Interviewer: The target is a PilZ domain-containing protein from Pseudomonadota, with this sequence: MVEKRAHQRVHPATGSEVSNVMTEKNIGRVVDISQNGFLLSSRESVKPGMILQLSLRLKELAPKTIELGAECIWSDHQDSGLTFAGFQIIDIGKIDEQLLTTVVQQLAVD

The starting nanobody, numbered sequentially like the target, is: EVQLAESGGGLVEPGGSLRLSCAASGRISSGTLLGWGRQAPGKQRELVATIDRDGDAYYVDSVKGRFTISRDNAKNTVYLQMNSLKPEDTAVYYCNAQSPTWESPRRDSWGQGTQVTVSS

Structure prediction before any mutation:
């Protein structure tokens, strides 16, 4: 299977933060990310269909962040309290999109 | 895919301890999450402990305070230290690997299992 670089899934360094821009609350970490979406791991549940304005802090871009709007398309809340939630990016400004492209390309070199 | 090899099961008296080990090999990525599940007779298999990429551990209530999960990333090995064992902990214990993507839910791999029996 061959993936194009723009849609490749990459794994940012540990220690990432995902924050809800409206509440200013850290809701979890990025597990994988691509030009079109990212995987959240969290101690909080998230419901499919929720649309959130999010700020992604990745170590590869520190101190800059990526702001975007995303919709949760699936969620799995485990009995241990761990939640995975898949987010599709539905709104992103040009500067933030360029930052996202940079991170994806940087991590995809490997 | 991911291959998982468990060891460390056995027979132990109530109140005793066991340490399970699982070596993971094959297609392992930095996004692969490791954990332990168990299946008691007549019950569905349940995840009981998971350790994430950042080293944070997650446990079901029935094992909190008694079980400790840890991971050696250099060896792709996950451990489960089980203390204060009870007869209720009797089960086949399975190593688990999760590799979800943002597009779809987790894709679990499970090991062959190792029997833990808590009995006098």
């Amino acid at each position: 299977m061959v993936e194009k670089r723009a849609h490749q899934r990459v794994h940012p360094a540990t220690g990432s933060e995902v924050s809800n821009v409206m509440t200013e609350k850290n809701i979890g970490r990025v597990v994988d990310i691509s030009q079109n979406g990212f995987l959240l791991s969290s101690r909080e549940s998230v419901k499919p269909g929720m649309i959130l304005q999010l700020s992604l802090r990745l170590k590869e871009l520190a101190p800059k962040t990526i702001e975007l709007g995303a919709e949760c398309i699936w969620s799995d809340h485990q009995d241990s309290g761990l939640t995975f939630a898949g987010f599709q990016i539905i709104d992103i400004g040009k500067i933030d999109e360029q930052l996202l492209t940079t991170v994806v390309q940087q991590l995809a070199v490997d | 895919e991911v291959q998982l090899a468990e060891s460390g099961g056995g027979l132990v008296e109530p109140g005793g301890s066991l340490r399970l080990s699982c070596a993971a090999s094959g297609r392992i990525s930095s996004g692969t999450l490791l954990g332990w599940g168990r299946q008691a007779p007549g019950k569905q298999r349940e995840l009981v402990a998971t350790i994430d990429r950042d080293g944070d551990a997650y446990y079901v209530d029935s094992v909190k305070g008694r079980f400790t999960i840890s991971r050696d990333n250099a060896k792709n090995t996950v451990y489960l230290q089980m203390n204060s064992l009870k007869p209720e902990d009797t089960a086949v214990y399975y190593c688990n690997a999760q590799s979800p993507t943002w597009e779809s839910p987790r894709r679990d791999s499970w090991g062959q299992g190792t029997q833990v029996t808590v009995s006098s």

Designer: All the structures and binding effects we discuss are computed predictions rather than measurements.

Interviewer: What happens in the first round, with I28V+G31A+A57T?

Designer: Predicted binding is much weaker. In the starting binder, I28 of CDR1 has no steady contact, G31 grazes the target's H11 and V31, and A57 of CDR2 grazes its R43. The variant cannot be placed reliably on the target. These small changes may disturb the loops, but no single one can be blamed, and all are dropped.

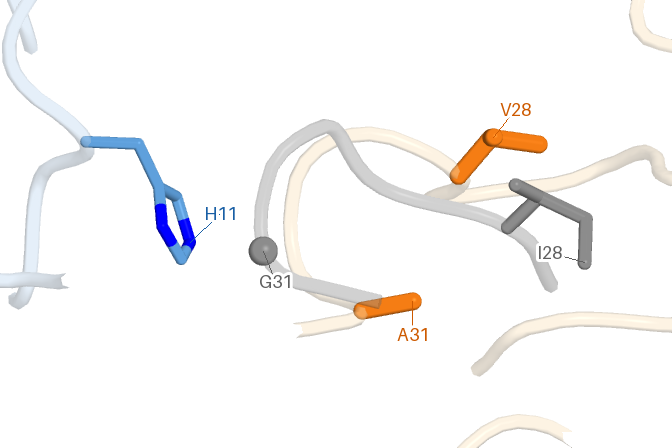
G31A and I28V near the target's H11, with old side chains gray, new ones orange and target residues blue. Dashes in these pictures mark polar contacts in a single prediction; only those that persist from model to model count as bonds in the text.

Interviewer: What about S30Y, in CDR1?

Designer: It is predicted to impair binding severely. The serine only brushes the target's H11, and with tyrosine there is no dependable pose. I infer that this spot lacks room for a large ring.

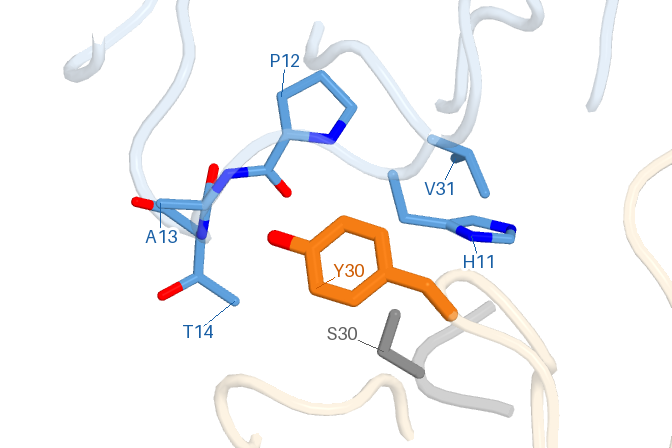
S30Y, laid onto the earlier design's pose, beside target residues H11 to T14 and V31.

Interviewer: And D54T, in CDR2?

Designer: That is predicted to be strongly deleterious. The aspartate rests against the target's T14 and R29, forms a salt bridge with R29 and hydrogen-bonds to the backbone of G15. Threonine leaves the binding mode uncertain, plausibly because a neutral, branched side chain cannot replace the carboxylate.

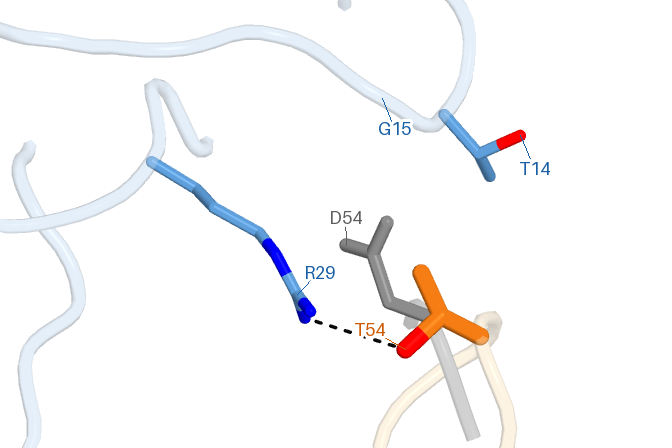
D54T with the target's T14, G15 and R29.

Interviewer: How does R106T fare, in CDR3?

Designer: It is predicted to be neutral. The arginine's salt bridge to the target's D76 disappears, and threonine finds no lasting partner. The binder's R53 also loses a hydrogen bond to the target's V30 backbone. Neither interaction seems essential, and the starting design remains the running best.

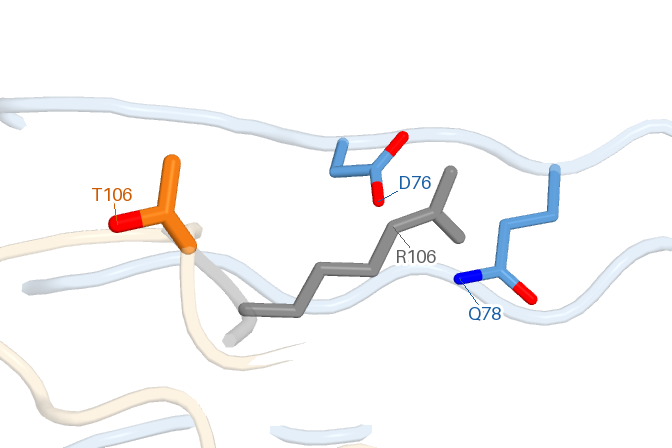
R106T with the target's D76 and Q78.

Interviewer: Next comes L33V, in CDR1.

Designer: Predicted binding is stronger. Both side chains lie against the target's F84, but with valine the binder's R53 gains contact with target T14, and its framework V60 with target S80. The shorter hydrophobic side chain may let the surrounding surface settle closer. L33V enters the running best.

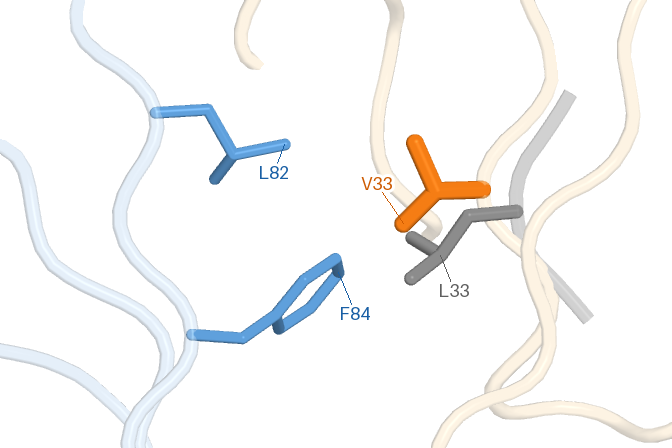
L33V with the target's L82 and F84.

Interviewer: What does Y58W do, in CDR2?

Designer: It makes predicted binding far weaker. Tyrosine lies across the target's R43, S80, G81 and L82, whereas the tryptophan variant has no trustworthy placement. The larger ring system probably fits poorly against this patch.

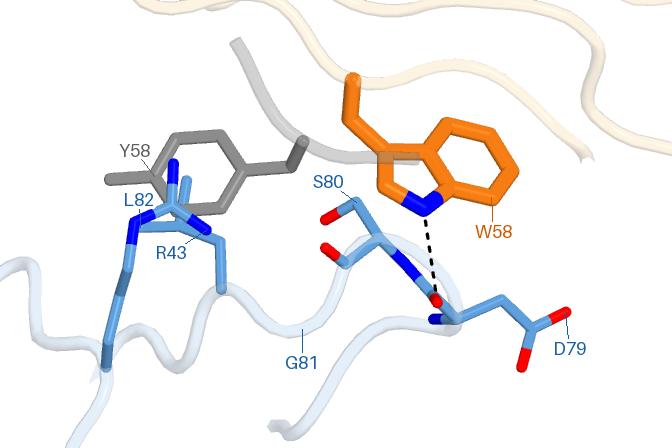
Y58W with the target's R43 and D79 to L82.

Interviewer: And S30R+D54V+Q98N, spread over the three loops?

Designer: The combination is predicted to impair binding greatly, and no clear complex emerges. It enlarges the serine beside the target's H11, removes the acid that pairs with target R29, and shortens a glutamine that hydrogen-bonds to target Q78 and touches F84. Changes at 30 and 54 have each been predicted to hurt alone, so we learn little about Q98N.

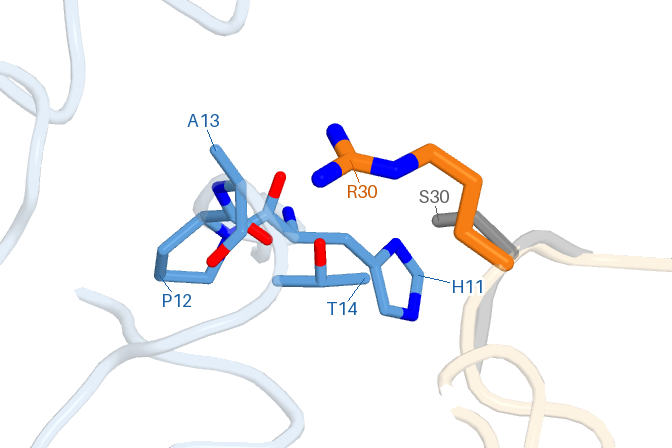
S30R, laid onto the earlier design's pose, beside target residues H11 to T14.

Interviewer: What about Y58G+P100Y+E103W?

Designer: Together they are predicted to improve binding. Glycine gives up most of the tyrosine's contacts, only skimming the target's S80 and L82. In CDR3, Y100 keeps proline's contacts with target L39, W74 and F84, and adds hydrogen bonds to D76 and Q78 and one from its backbone to R9. W103 trades a salt bridge with target R9 for packing against H7 and R9, a plausible fit because aromatic rings pair well with arginine.

Elsewhere, the binder's S30 now touches target H11 and hydrogen-bonds to D32, while its R53, V60 and W102 lose contact with target T14, S80 and R9, respectively. The credit cannot be divided, and all three mutations join the running best.

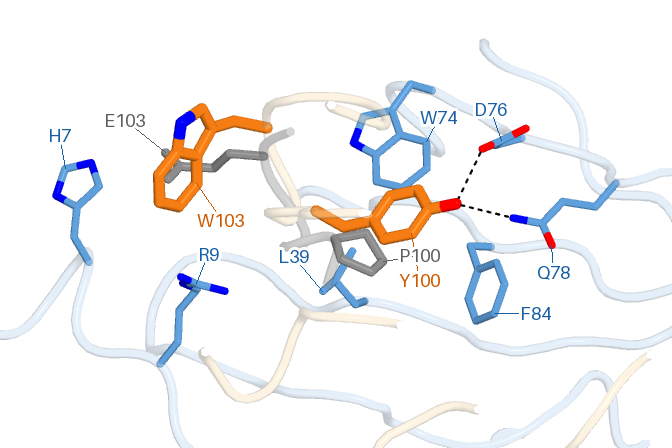
P100Y and E103W with the target's H7, R9, L39, W74, D76, Q78 and F84.

Interviewer: What if leucine returns, with V33L?

Designer: Predicted binding is weaker. Leucine still meets the target's F84 and now reaches Q78, while the binder's T50 loses its hydrogen bond to Q78. The longer side chain may crowd that glutamine. Valine is favored in this background too, so it stays.

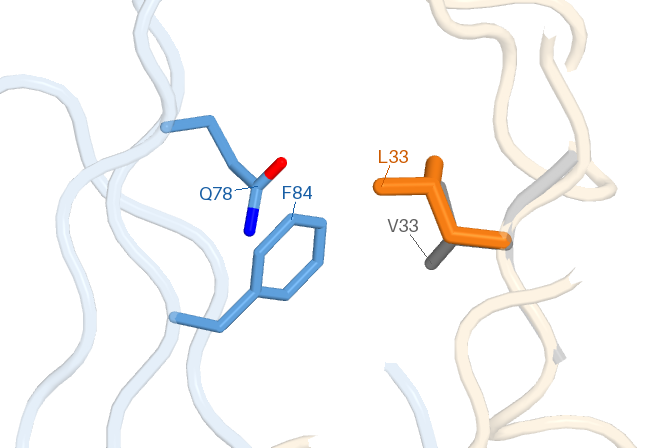
V33L with the target's Q78 and F84.

Interviewer: And D56W, in CDR2?

Designer: Predicted binding is essentially unchanged. The aspartate forms salt bridges with the target's R29 and R43, and tryptophan instead spreads over R29, S41, S42 and R43. The binder's S30 also loses some packing against target D32. The new surface contact seems roughly to offset the lost charge pairing, and the running best keeps D56.

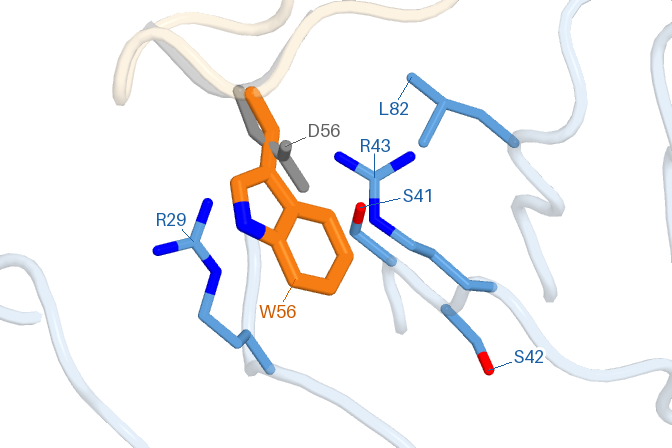
D56W with the target's R29, S41, S42, R43 and L82.

Interviewer: How does S30R+Y100T+R106K turn out?

Designer: It is predicted to be highly deleterious, with no well-defined pose. Arginine replaces a serine that hydrogen-bonds to the target's D32, threonine replaces the ring covering target L39, W74 and F84, and lysine keeps the positive charge facing D76. Since R106T is predicted to be neutral, I suspect the first two, though neither is isolated.

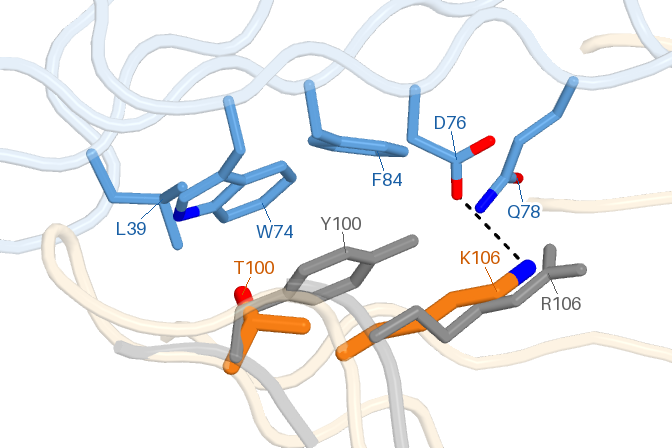
Y100T and R106K with the target's L39, W74, D76, Q78 and F84.

Interviewer: What about G58K?

Designer: Predicted binding is much weaker. Glycine makes only glancing contact with the target's S80 and L82, and the lysine variant has no reliable position. Size alone is a poor explanation, since tyrosine was accommodated earlier. Repulsion from the target's nearby R43 may contribute, or the loop may now depend on glycine's flexibility.

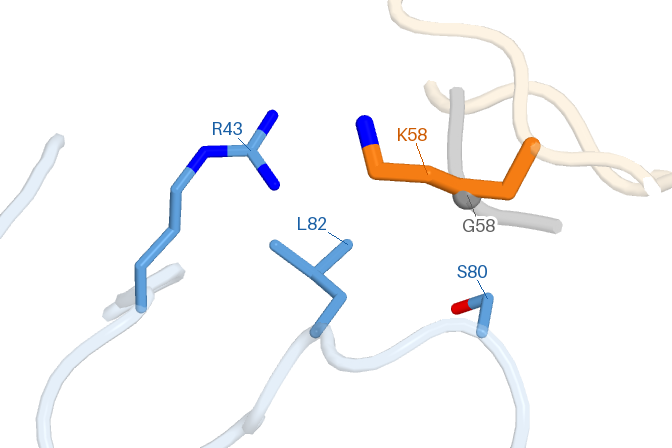
G58K with the target's R43, S80 and L82.

Interviewer: What does Y100L do?

Designer: It is predicted to be beneficial. Leucine keeps the backbone hydrogen bond to the target's R9 and the packing against L39, W74 and F84, while giving up tyrosine's hydrogen bonds to D76 and Q78. The binder's T50 loses its bond to target Q78 and gains contact with S80, and its D56 and A57 let go of target R43. A gain despite those losses suggests that hydrophobic fit matters more here than polar contacts. L100 is carried forward.

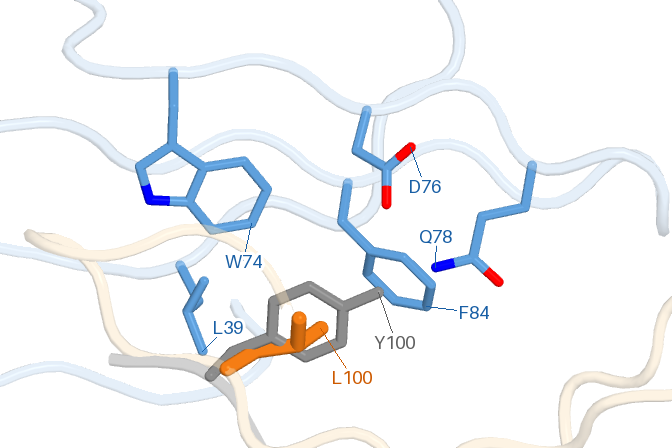
Y100L with the target's L39, W74, D76, Q78 and F84.

Interviewer: And R106N?

Designer: The predicted effect is neutral. The salt bridge to the target's D76 goes, and asparagine forms nothing stable in its place. The binder's D56 and A57 regain target R43, while its T50, D52 and D54 lose packing against target S80, F84 and R29, respectively. As with threonine, the bridge looks dispensable, but with no gain the running best keeps arginine.

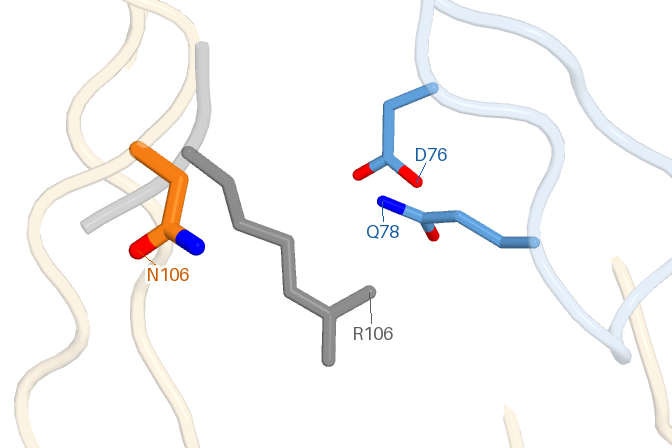
R106N with the target's D76 and Q78.

Interviewer: What comes of V33L+A57M+S104L?

Designer: This set is predicted to impair binding. L33 still meets the target's F84, and M57, like alanine, hardly reaches target L82. In CDR3, L104 loses the backbone hydrogen bond that serine makes to target W74. The binder's T50 and D52 also lose packing against target S80 and F84. V33L has been unfavorable alone and may account for the decline, so the other two remain unresolved.

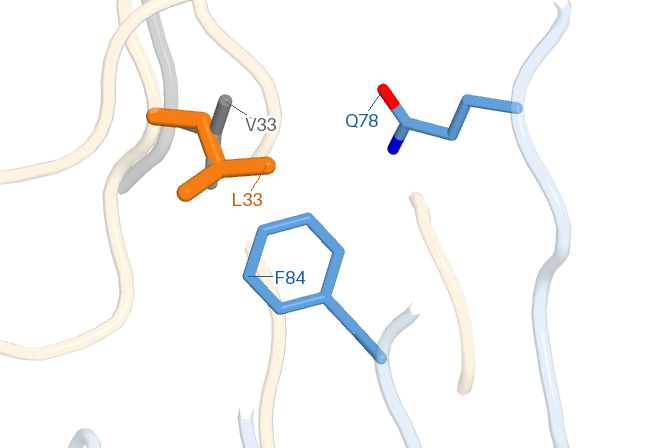
V33L with the target's Q78 and F84.

Interviewer: How about R53I, in CDR2?

Designer: Predicted binding is stronger, and this becomes the running best. Both arginine and isoleucine sit against the target's H11, so the contacts do not explain the gain. Possibly a compact, uncharged side chain is easier to accommodate beside the histidine.

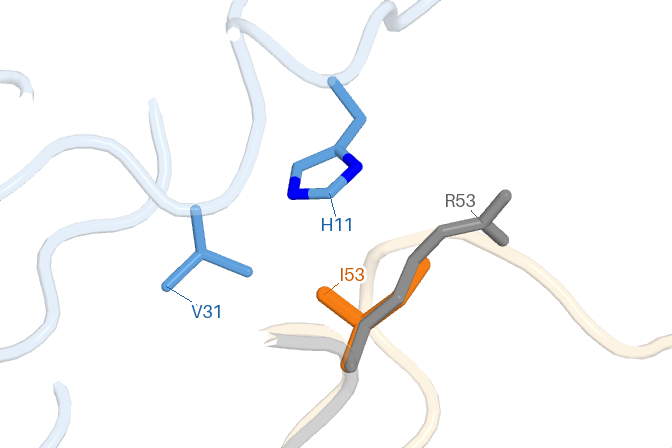
R53I with the target's H11 and V31.

Interviewer: And L100I?

Designer: It is predicted to be deleterious. Isoleucine still contacts the target's L39, W74 and F84, but the backbone hydrogen bond to R9 is lost. The two side chains are the same size, so branching next to the backbone may be what shifts the loop. Leucine stays.

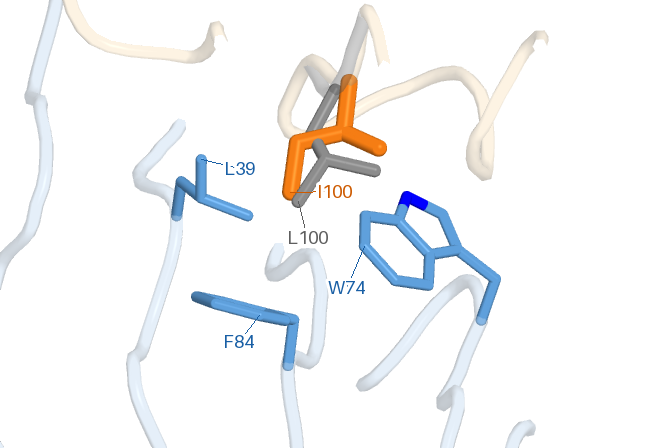
L100I with the target's L39, W74 and F84.

Interviewer: Which design is best overall?

Designer: The one carrying L33V+R53I+Y58G+P100L+E103W. Its predicted binding is much stronger than the starting nanobody's, and its interface is modelled with confidence. Its sequence is: EVQLAESGGGLVEPGGSLRLSCAASGRISSGTVLGWGRQAPGKQRELVATIDIDGDAGYVDSVKGRFTISRDNAKNTVYLQMNSLKPEDTAVYYCNAQSLTWWSPRRDSWGQGTQVTVSS

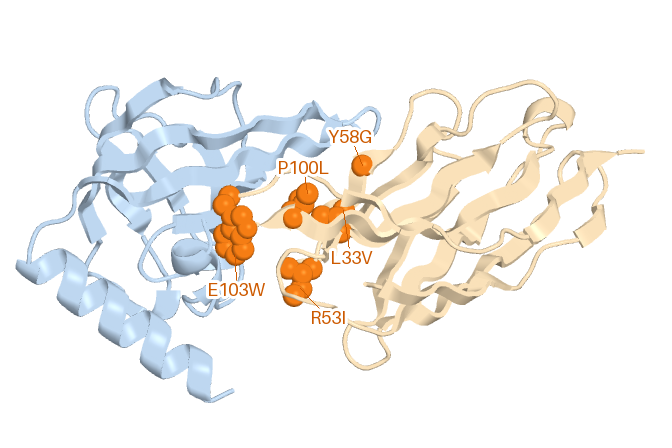
The whole final complex, with the target pale blue, the binder pale orange and side chains that differ from the start as orange spheres.

Interviewer: So what does this target want from a binder?

Designer: The predictions favor a hydrophobic CDR3 against the target's strands. Leucine is preferred at binder position 100, covering target L39, W74 and F84 while its backbone bonds to R9. The binder's W102 makes extensive contact, including target G37, F38, I73 and F87, and its backbone bonds to W74, though no round tests it. W103 lies against target K4, R5 and R9, but its benefit is never separated from that of its companion mutations.

In the other loops, the predictions favor valine at 33 against target F84, isoleucine at 53 against H11, aspartate at 54 paired with R29, and a small serine at 30 that bonds to D32. Glycine is compatible with position 58. There is more freedom at 56, where tryptophan does about as well as aspartate, and at 106, whose salt bridge appears optional.

They argue against bulk at 30, leucine at 33, losing the acid at 54, tryptophan or lysine at 58, and isoleucine in place of leucine at 100.